# Mutations at the interface of a nanobody with a YdhG-like protein

The target was a YdhG-like domain-containing protein from Propionibacteriales.

Target sequence: MAESEFANVDDYLATQPAEVREVLENVRQVLHDAVPGAGETISYNMPTLTLDDKPLLYFSGWKQHISLYPIPPVDEDLAAAITPYIAGKGTLKFPLQEPIPYDLVARIAGAFVAGRGK

Starting nanobody, numbered sequentially along the chain: QVQLQESGGGLVQPGGSLRLSCAASGRTSITLYMGWFRQAPGKGREFVASIMLLLGYTDYTDSVKGRFTISRDNAKNTMYLQMNNLKPEDTATYYCARIYLYDPPRGRYNVDHWGQGTQVTVSS

In silico complex, binder last:
Amino acid sequence: MAESEFANVDDYLATQPAEVREVLENVRQVLHDAVPGAGETISYNMPTLTLDDKPLLYFSGWKQHISLYPIPPVDEDLAAAITPYIAGKGTLKFPLQEPIPYDLVARIAGAFVAGRGK
Amino acid sequence: QVQLQESGGGLVQPGGSLRLSCAASGRTSITLYMGWFRQAPGKGREFVASIMLLLGYTDYTDSVKGRFTISRDNAKNTMYLQMNNLKPEDTATYYCARIYLYDPPRGRYNVDHWGQGTQVTVSS
């Protein structure tokens, strides 16, 4: 079993620099608003949004960006929207020096939910 | 519907090379990731390599790094796997796949379309 450095998402966020923490709190709120009934846990040493007690997506903070994982199922419009943020290793990387596209974060969450029903 | 057709398999001696092709037809305009998986007799299907079609990002299972190269030709809707320095343990049926949920660090690749497979046999 992998051991987590953090007991919960609050503990994780408390370790983040204030600027990063504020963005992650906004991301956290957007994700919960987009996925009614979602829960939270720590998996792979990072915040994990859950639905029906199963992992839905992961998010993390870094010195100069925040990330969402993995790459969700896409339609044409979502594919075009997320492509500028795709990095290697199944990562969506959002630089802190640019406005965070919270509406896109909400759309990404919705795509993960829709993909579960397949 | 997307359809995937593999070709290029065969019998080769250890150290030899093969190039696999996967031709995609149908609704490929919304596909971000394609990959190759393989299945040896008596074993489960395992990930080999993946590519992000638009930007060219690749990933490989450790046992093939440095020997296999995945690539694509978007104009022809074709993905390739160049396999060099083949070893007997590479013997398997190789499948082309469309990956709709792409999560390499967790080892999770959800596939919604598979090709029929092409046999690669490496024997001394």
């Amino acid at each position: 079993m992998a051991e987590s450095e953090f007991a919960n998402v609050d503990d994780y966020l408390a370790t983040q620099p204030a600027e990063v923490r504020e963005v992650l709190e906004n991301v956290r709120q957007v994700l919960h608003d987009a996925v009614p009934g979602a829960g939270e846990t720590i998996s792979y040493n990072m915040p994990t949004l859950t639905l029906d007690d199963k992992p839905l997506l992961y998010f993390s903070g870094w010195k100069q960006h925040i990330s969402l994982y993995p790459i969700p199922p896409v339609d044409e419009d979502l594919a075009a929207a997320i492509t500028p943020y795709i990095a290697g290793k199944g990562t969506l990387k959002f630089p802190l020096q640019e406005p965070i596209p919270y509406d896109l974060v909400a759309r990404i969450a919705g795509a993960f939910v829709a993909g579960r029903g397949k | 519907q997307v359809q995937l057709q593999e070709s290029g398999g065969g019998l080769v001696q250890p150290g030899g090379s093969l190039r696999l092709s996967c031709a995609a037809s149908g609704r490929t305009s919304i596909t971000l990731y394609m990959g190759w998986f393989r299945q040896a007799p008596g074993k489960g299907r395992e990930f080999v390599a993946s590519i992000m079609l638009l930007l060219g990002y690749t990933d490989y299972t450790d046992s093939v790094k440095g020997r296999f190269t995945i690539s694509r030709d978007n104009a022809k809707n074709t993905m390739y796997l160049q396999m060099n320095n083949l070893k007997p343990e590479d013997t398997a049926t190789y499948y082309c796949a469309r990956i709709y949920l792409y999560d390499p660090p967790r080892g999770r690749y959800n596939v919604d379309h598979w090709g029929q497979g092409t046999q690669v046999t490496v024997s001394s």

All structures and binding changes were predicted computationally, and none was confirmed by measurement.

## CDR1 and the surface around target V74

The S29→M/L32→V/Y102→V variant was predicted to reduce affinity sharply relative to the starting design, the first incumbent. In CDR1, S29 had grazed target E76 and L32 had rested on target V74. In CDR3, Y102 had lain against target I71 and G90, with a backbone hydrogen bond to I71. The variant could not be placed reliably, though the two smaller valines may have left this nonpolar surface poorly covered.

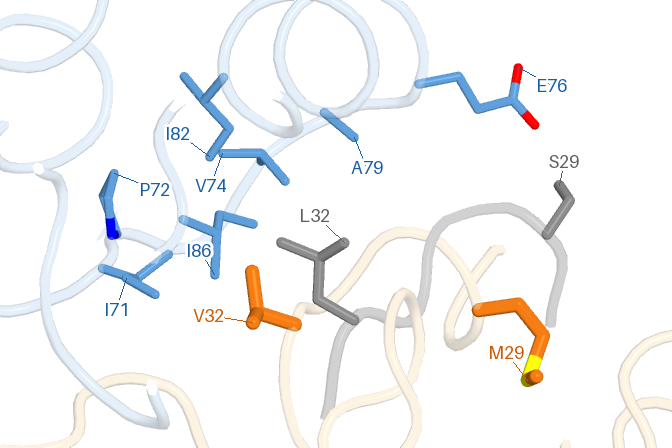
L32→V and S29→M near target I71, V74 and E76, with old side chains gray, new ones orange and target residues blue. The close-ups each come from a single predicted structure, whose polar contacts are dashed; only those that persist from model to model count as bonds in the text.

The modelled interface of I30→K/L32→F/L54→M was far worse than the incumbent's. Binder I30, L32 and CDR2 residue L54 had touched target E76, V74 and T83, respectively. Lysine might in principle pair with E76, but no dependable binding geometry emerged, and the loss could not be assigned to one mutation.

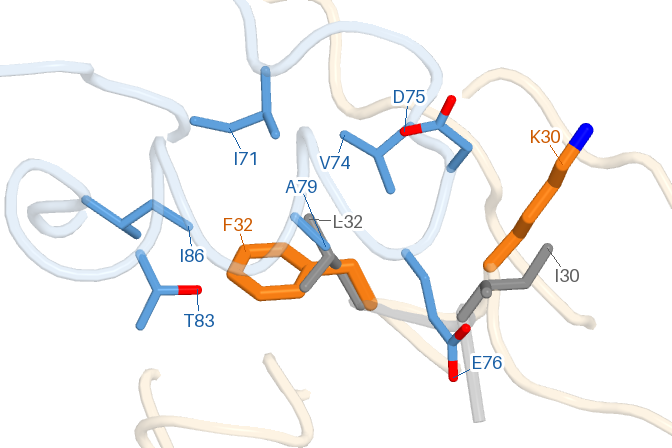
L32→F and I30→K, laid onto the earlier pose, near target V74, D75 and E76.

## Contacts with target P70, P73 and K89

The binder with L54→I/Y100→L was a weaker predicted hit than the incumbent. Leucine at CDR3 position 100 kept the tyrosine's contact with target P73, whereas I54 only brushed target T83. Isoleucine branches closer to the backbone than leucine and may have fitted less well there.

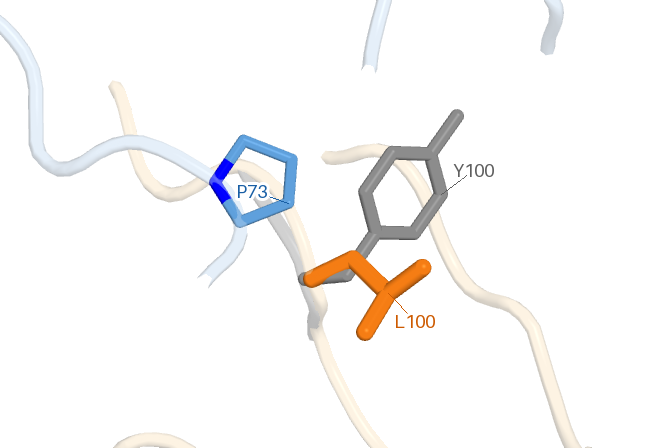
Y100→L beside target P73.

Put simply, Y33→D/Y100→S/R106→G made the modelled binder stick much less tightly. It removed three large side chains: Y33 of CDR1 from target I71, Y100 from target P73, and R106 of CDR3 from target Y44 and Y58. No reliable pose was found, plausibly because the small replacements offered little surface for packing.

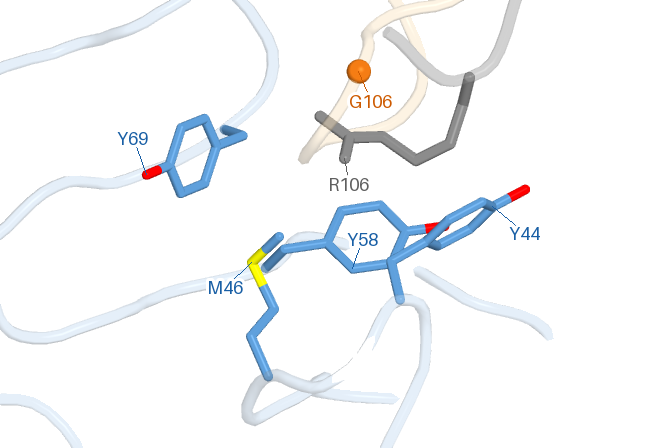
R106→G, laid onto the earlier pose, near target Y44, M46, Y58 and Y69.

Predicted engagement of the target by Y33→M/Y100→K/P104→T waned steeply. The original residues had met target I71, P73 and K89, respectively, but the variant's position was too uncertain to define new contacts. A charge beside nonpolar P73, or the loss of a proline stiffening CDR3, could have contributed.

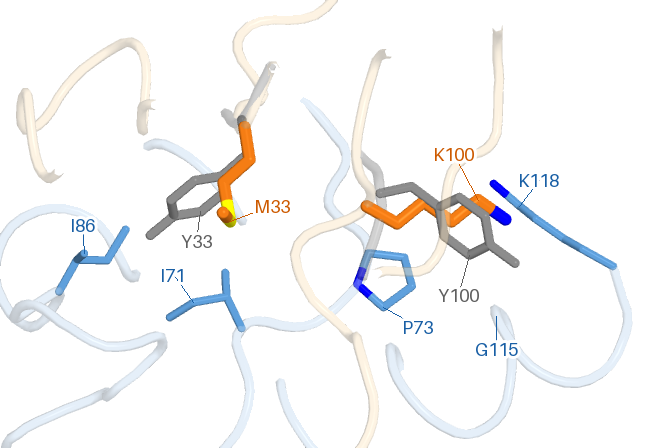
Y100→K and Y33→M, laid onto the earlier pose, near target I71, P73 and I86.

In silico, the affinity of Y100→L/Y109→W improved, and this variant became the incumbent. L100 stayed on target P73, while W109 in CDR3 reached target K89, where the tyrosine had made no stable contact. The binder also shifted: its L32 moved from target V74 to I71, its Y57 left target I86, and its Y33 left target I71 to lie against K89 and hydrogen-bond to that residue's backbone. A broad indole ring suits lysine's long aliphatic stem, which may explain the gain, although W109 was not tested alone.

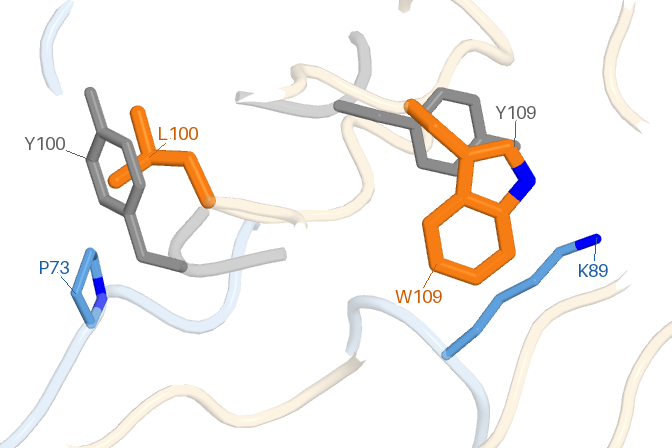
Y100→L and Y109→W with target P73 and K89.

L54→I/L101→Y was computed to be affinity-reducing. Binder position 54, now facing target A79, kept that contact, and Y101 in CDR3 added target P73 to the leucine's contact with P70. These contacts did not explain the decline. L54→I had now appeared in two weaker variants, making it a suspect.

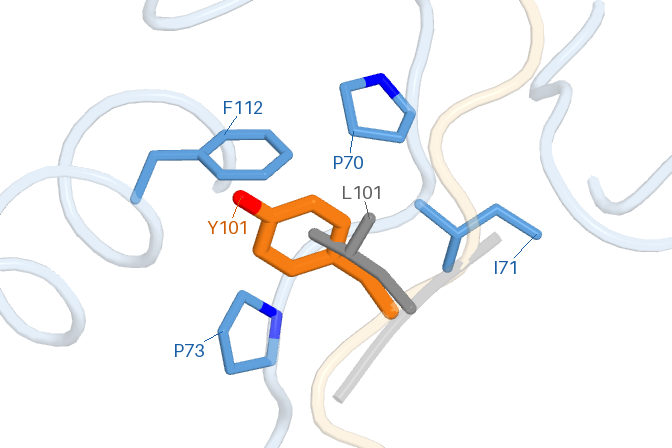
L101→Y near target P70, I71, P73 and F112.

The interface of Y33→W/L101→Y/G107→E was predicted to be better than the incumbent's, and all three mutations were carried forward. W33 lay against target K89 without the tyrosine's backbone hydrogen bond, Y101 remained on target P70, and CDR3 position 107 made no lasting contact as either residue. Binder Y102 lost touch with target G90. Larger rings may have covered the lysine and proline better, but the contacts gave no clear explanation. The presence of Y101 here added to the suspicion that I54 had caused the previous decline.

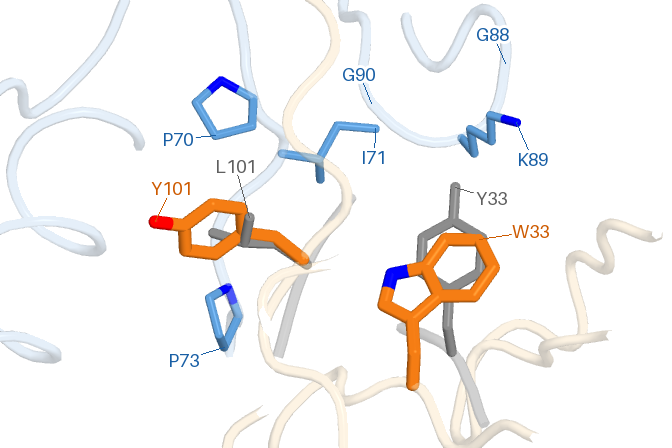
L101→Y and Y33→W near target P70, P73 and K89.

## CDR2 and CDR3 around target I86 and K89

The binder carrying Y57→M/D59→N/P104→D was a much weaker hit in the model. In CDR2, Y57 had rested on target I86 in the incumbent, whereas M57 met G88 instead. N59 still touched target K89 but lacked the aspartate's salt bridge. D104 kept target Y69 and G90, lost P70 and hydrogen-bonded to T91, while binder R106 gained a hydrogen bond to target Y44. The new bonds apparently did not offset the lost charge pair and nonpolar packing.

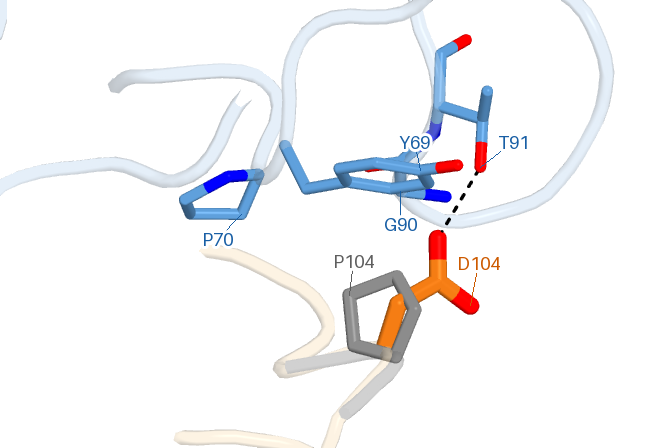
P104→D near target Y69, P70, G90 and T91.

L32→Y/Y102→V was expected to make the binder hold the target far less tightly. Position 32 stayed on target P73, but V102 gave up the tyrosine's contact with target K89 and only skimmed Y44 and Y58. The pose shifted, and CDR1 gained contacts with target I71, P73 and V74. Meanwhile, binder L100, Y101 and P105 came away from target P73, P70 and Y44, respectively, suggesting that extra CDR1 contact could not replace a well-seated CDR3.

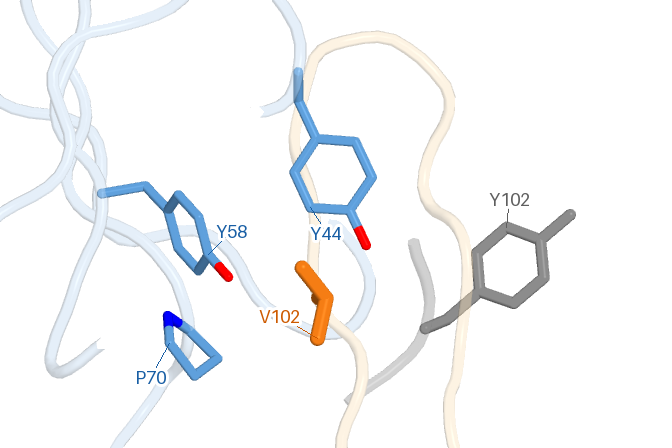
Y102→V, with the old binder laid onto the new pose, near target Y44, Y58 and P70.

Modelled engagement by Y57→V/W109→F fell off markedly. V57 no longer reached target I86 or any other steady partner, while F109 still lay against target K89 with a smaller ring. Either reduction in size could have cost buried surface, though only position 57 lost its contact outright.

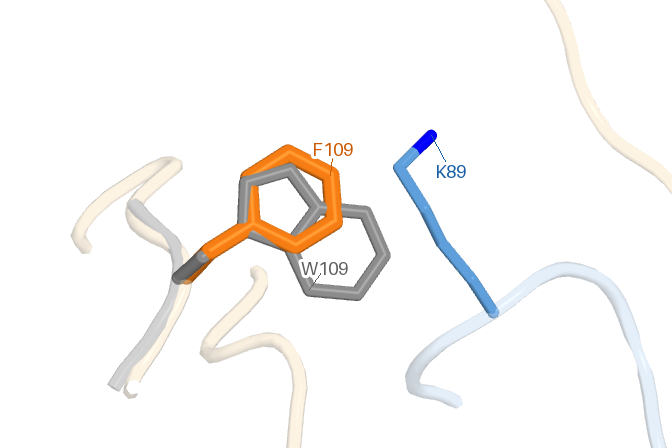
W109→F beside target K89.

In silico, the affinity of Y57→L/Y102→E declined far below the incumbent's. The two tyrosines had covered target I86 and K89, respectively, and without them no credible pose was obtained. Glutamate could complement the lysine's charge, but in this combination it evidently did not make up for the missing rings.

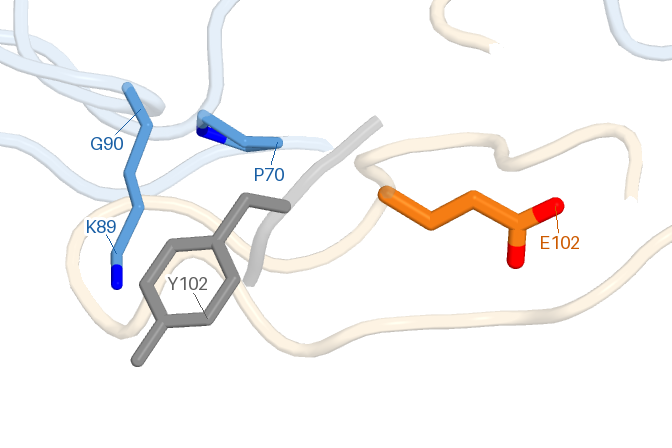
Y102→E, laid onto the earlier pose, near target P70, K89 and G90.

## The loops around target Y44, K89 and A79

D59→N/P105→W was predicted to lower affinity. N59 again touched target K89 without a salt bridge. In CDR3, W105 extended the proline's contacts with target Y44 and Y58 to M46 and Y69, but the neighbouring P104 lost target Y69, P70 and G90. The bulky ring may thus have gained its contacts by displacing the loop.

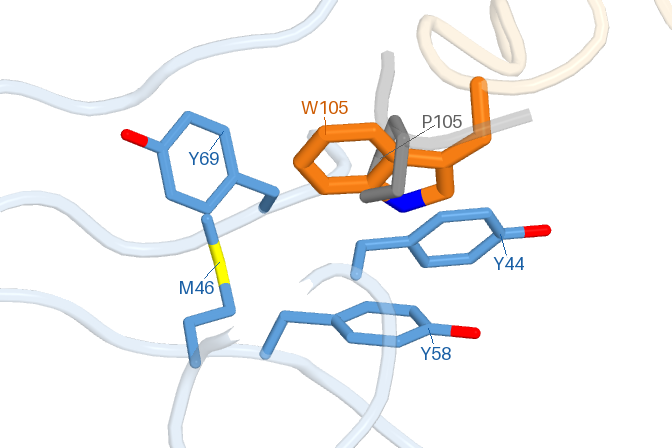
P105→W among target Y44, M46, Y58 and Y69.

The computed interface of S29→F/Y102→F was worse than the incumbent's. S29 had lightly touched target V74, D75 and E76, whereas F29 found no stable partner. F102 remained on target K89, and binder T31 gained target A79. An exposed phenyl ring at 29 or the missing hydroxyl at 102 may have mattered, but the contacts did not settle this.

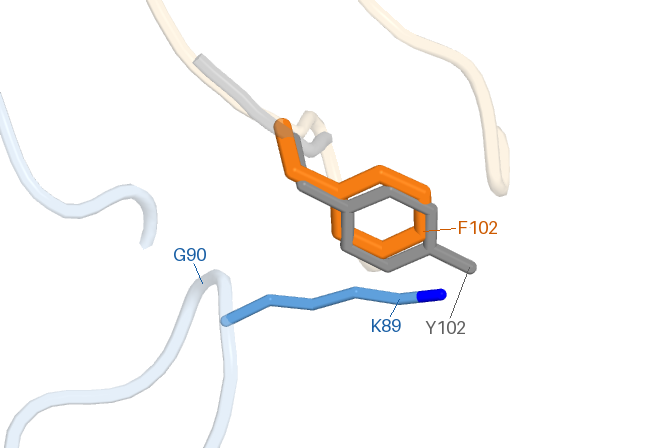
Y102→F near target K89 and G90.

The binder with L55→G/L100→S was a far weaker predicted hit. Glycine removed the CDR2 leucine's contact with target A79, and S100 only grazed target I71, P72 and P73, where leucine had sat against P73. Binder Y102 regained target G90, which was apparently too little to compensate for two lost hydrophobic side chains.

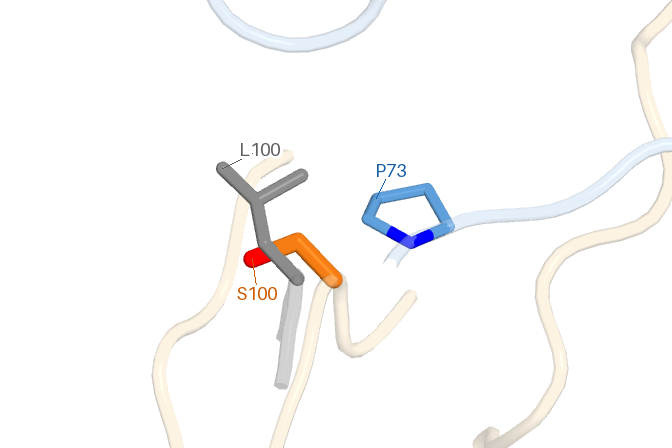
L100→S beside target P73.

## The complex and the target's preferences

The best design carried Y33→W/Y100→L/L101→Y/G107→E/Y109→W. It was predicted to bind far better than the starting nanobody, with moderate confidence in the modelled interface.

Final sequence: QVQLQESGGGLVQPGGSLRLSCAASGRTSITLWMGWFRQAPGKGREFVASIMLLLGYTDYTDSVKGRFTISRDNAKNTMYLQMNNLKPEDTATYYCARILYYDPPRERWNVDHWGQGTQVTVSS

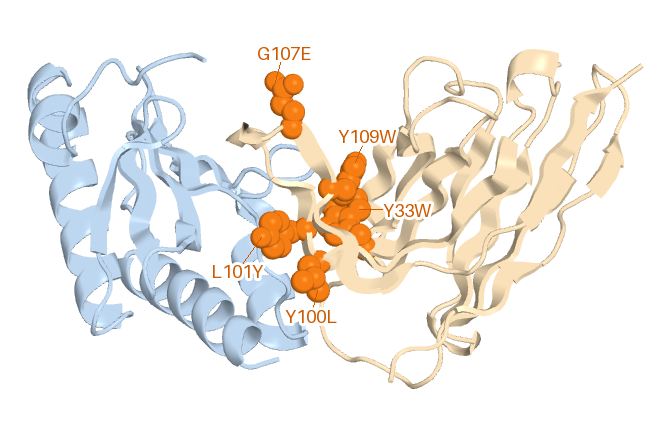
The whole final complex, with the target pale blue, the binder pale orange and side chains that differ from the start as orange spheres.

Because mutations were always tested in combination, each positional preference remained an inference. The predictions favored surrounding target K89 with large aromatic side chains, binder W33, Y102 and W109, and pairing its charge with binder D59. They also favored nonpolar cover for the target's prolines, with binder L32 and L100 on P73 and Y101 on P70. Alongside these, binder I30 and T31 met target V74, with T31 hydrogen-bonding to its backbone.

Elsewhere, the preferred binder kept L55 on target A79, Y57 on target I86, and leucine rather than isoleucine at 54. Its compact P104 and P105, followed by R106, fitted the target surface formed by Y44, Y58, Y69 and P70. The predictions disfavored variants that shrank Y57 or Y102, neutralized D59, put serine or lysine at 100, or replaced either CDR3 proline, even when new contacts formed in exchange.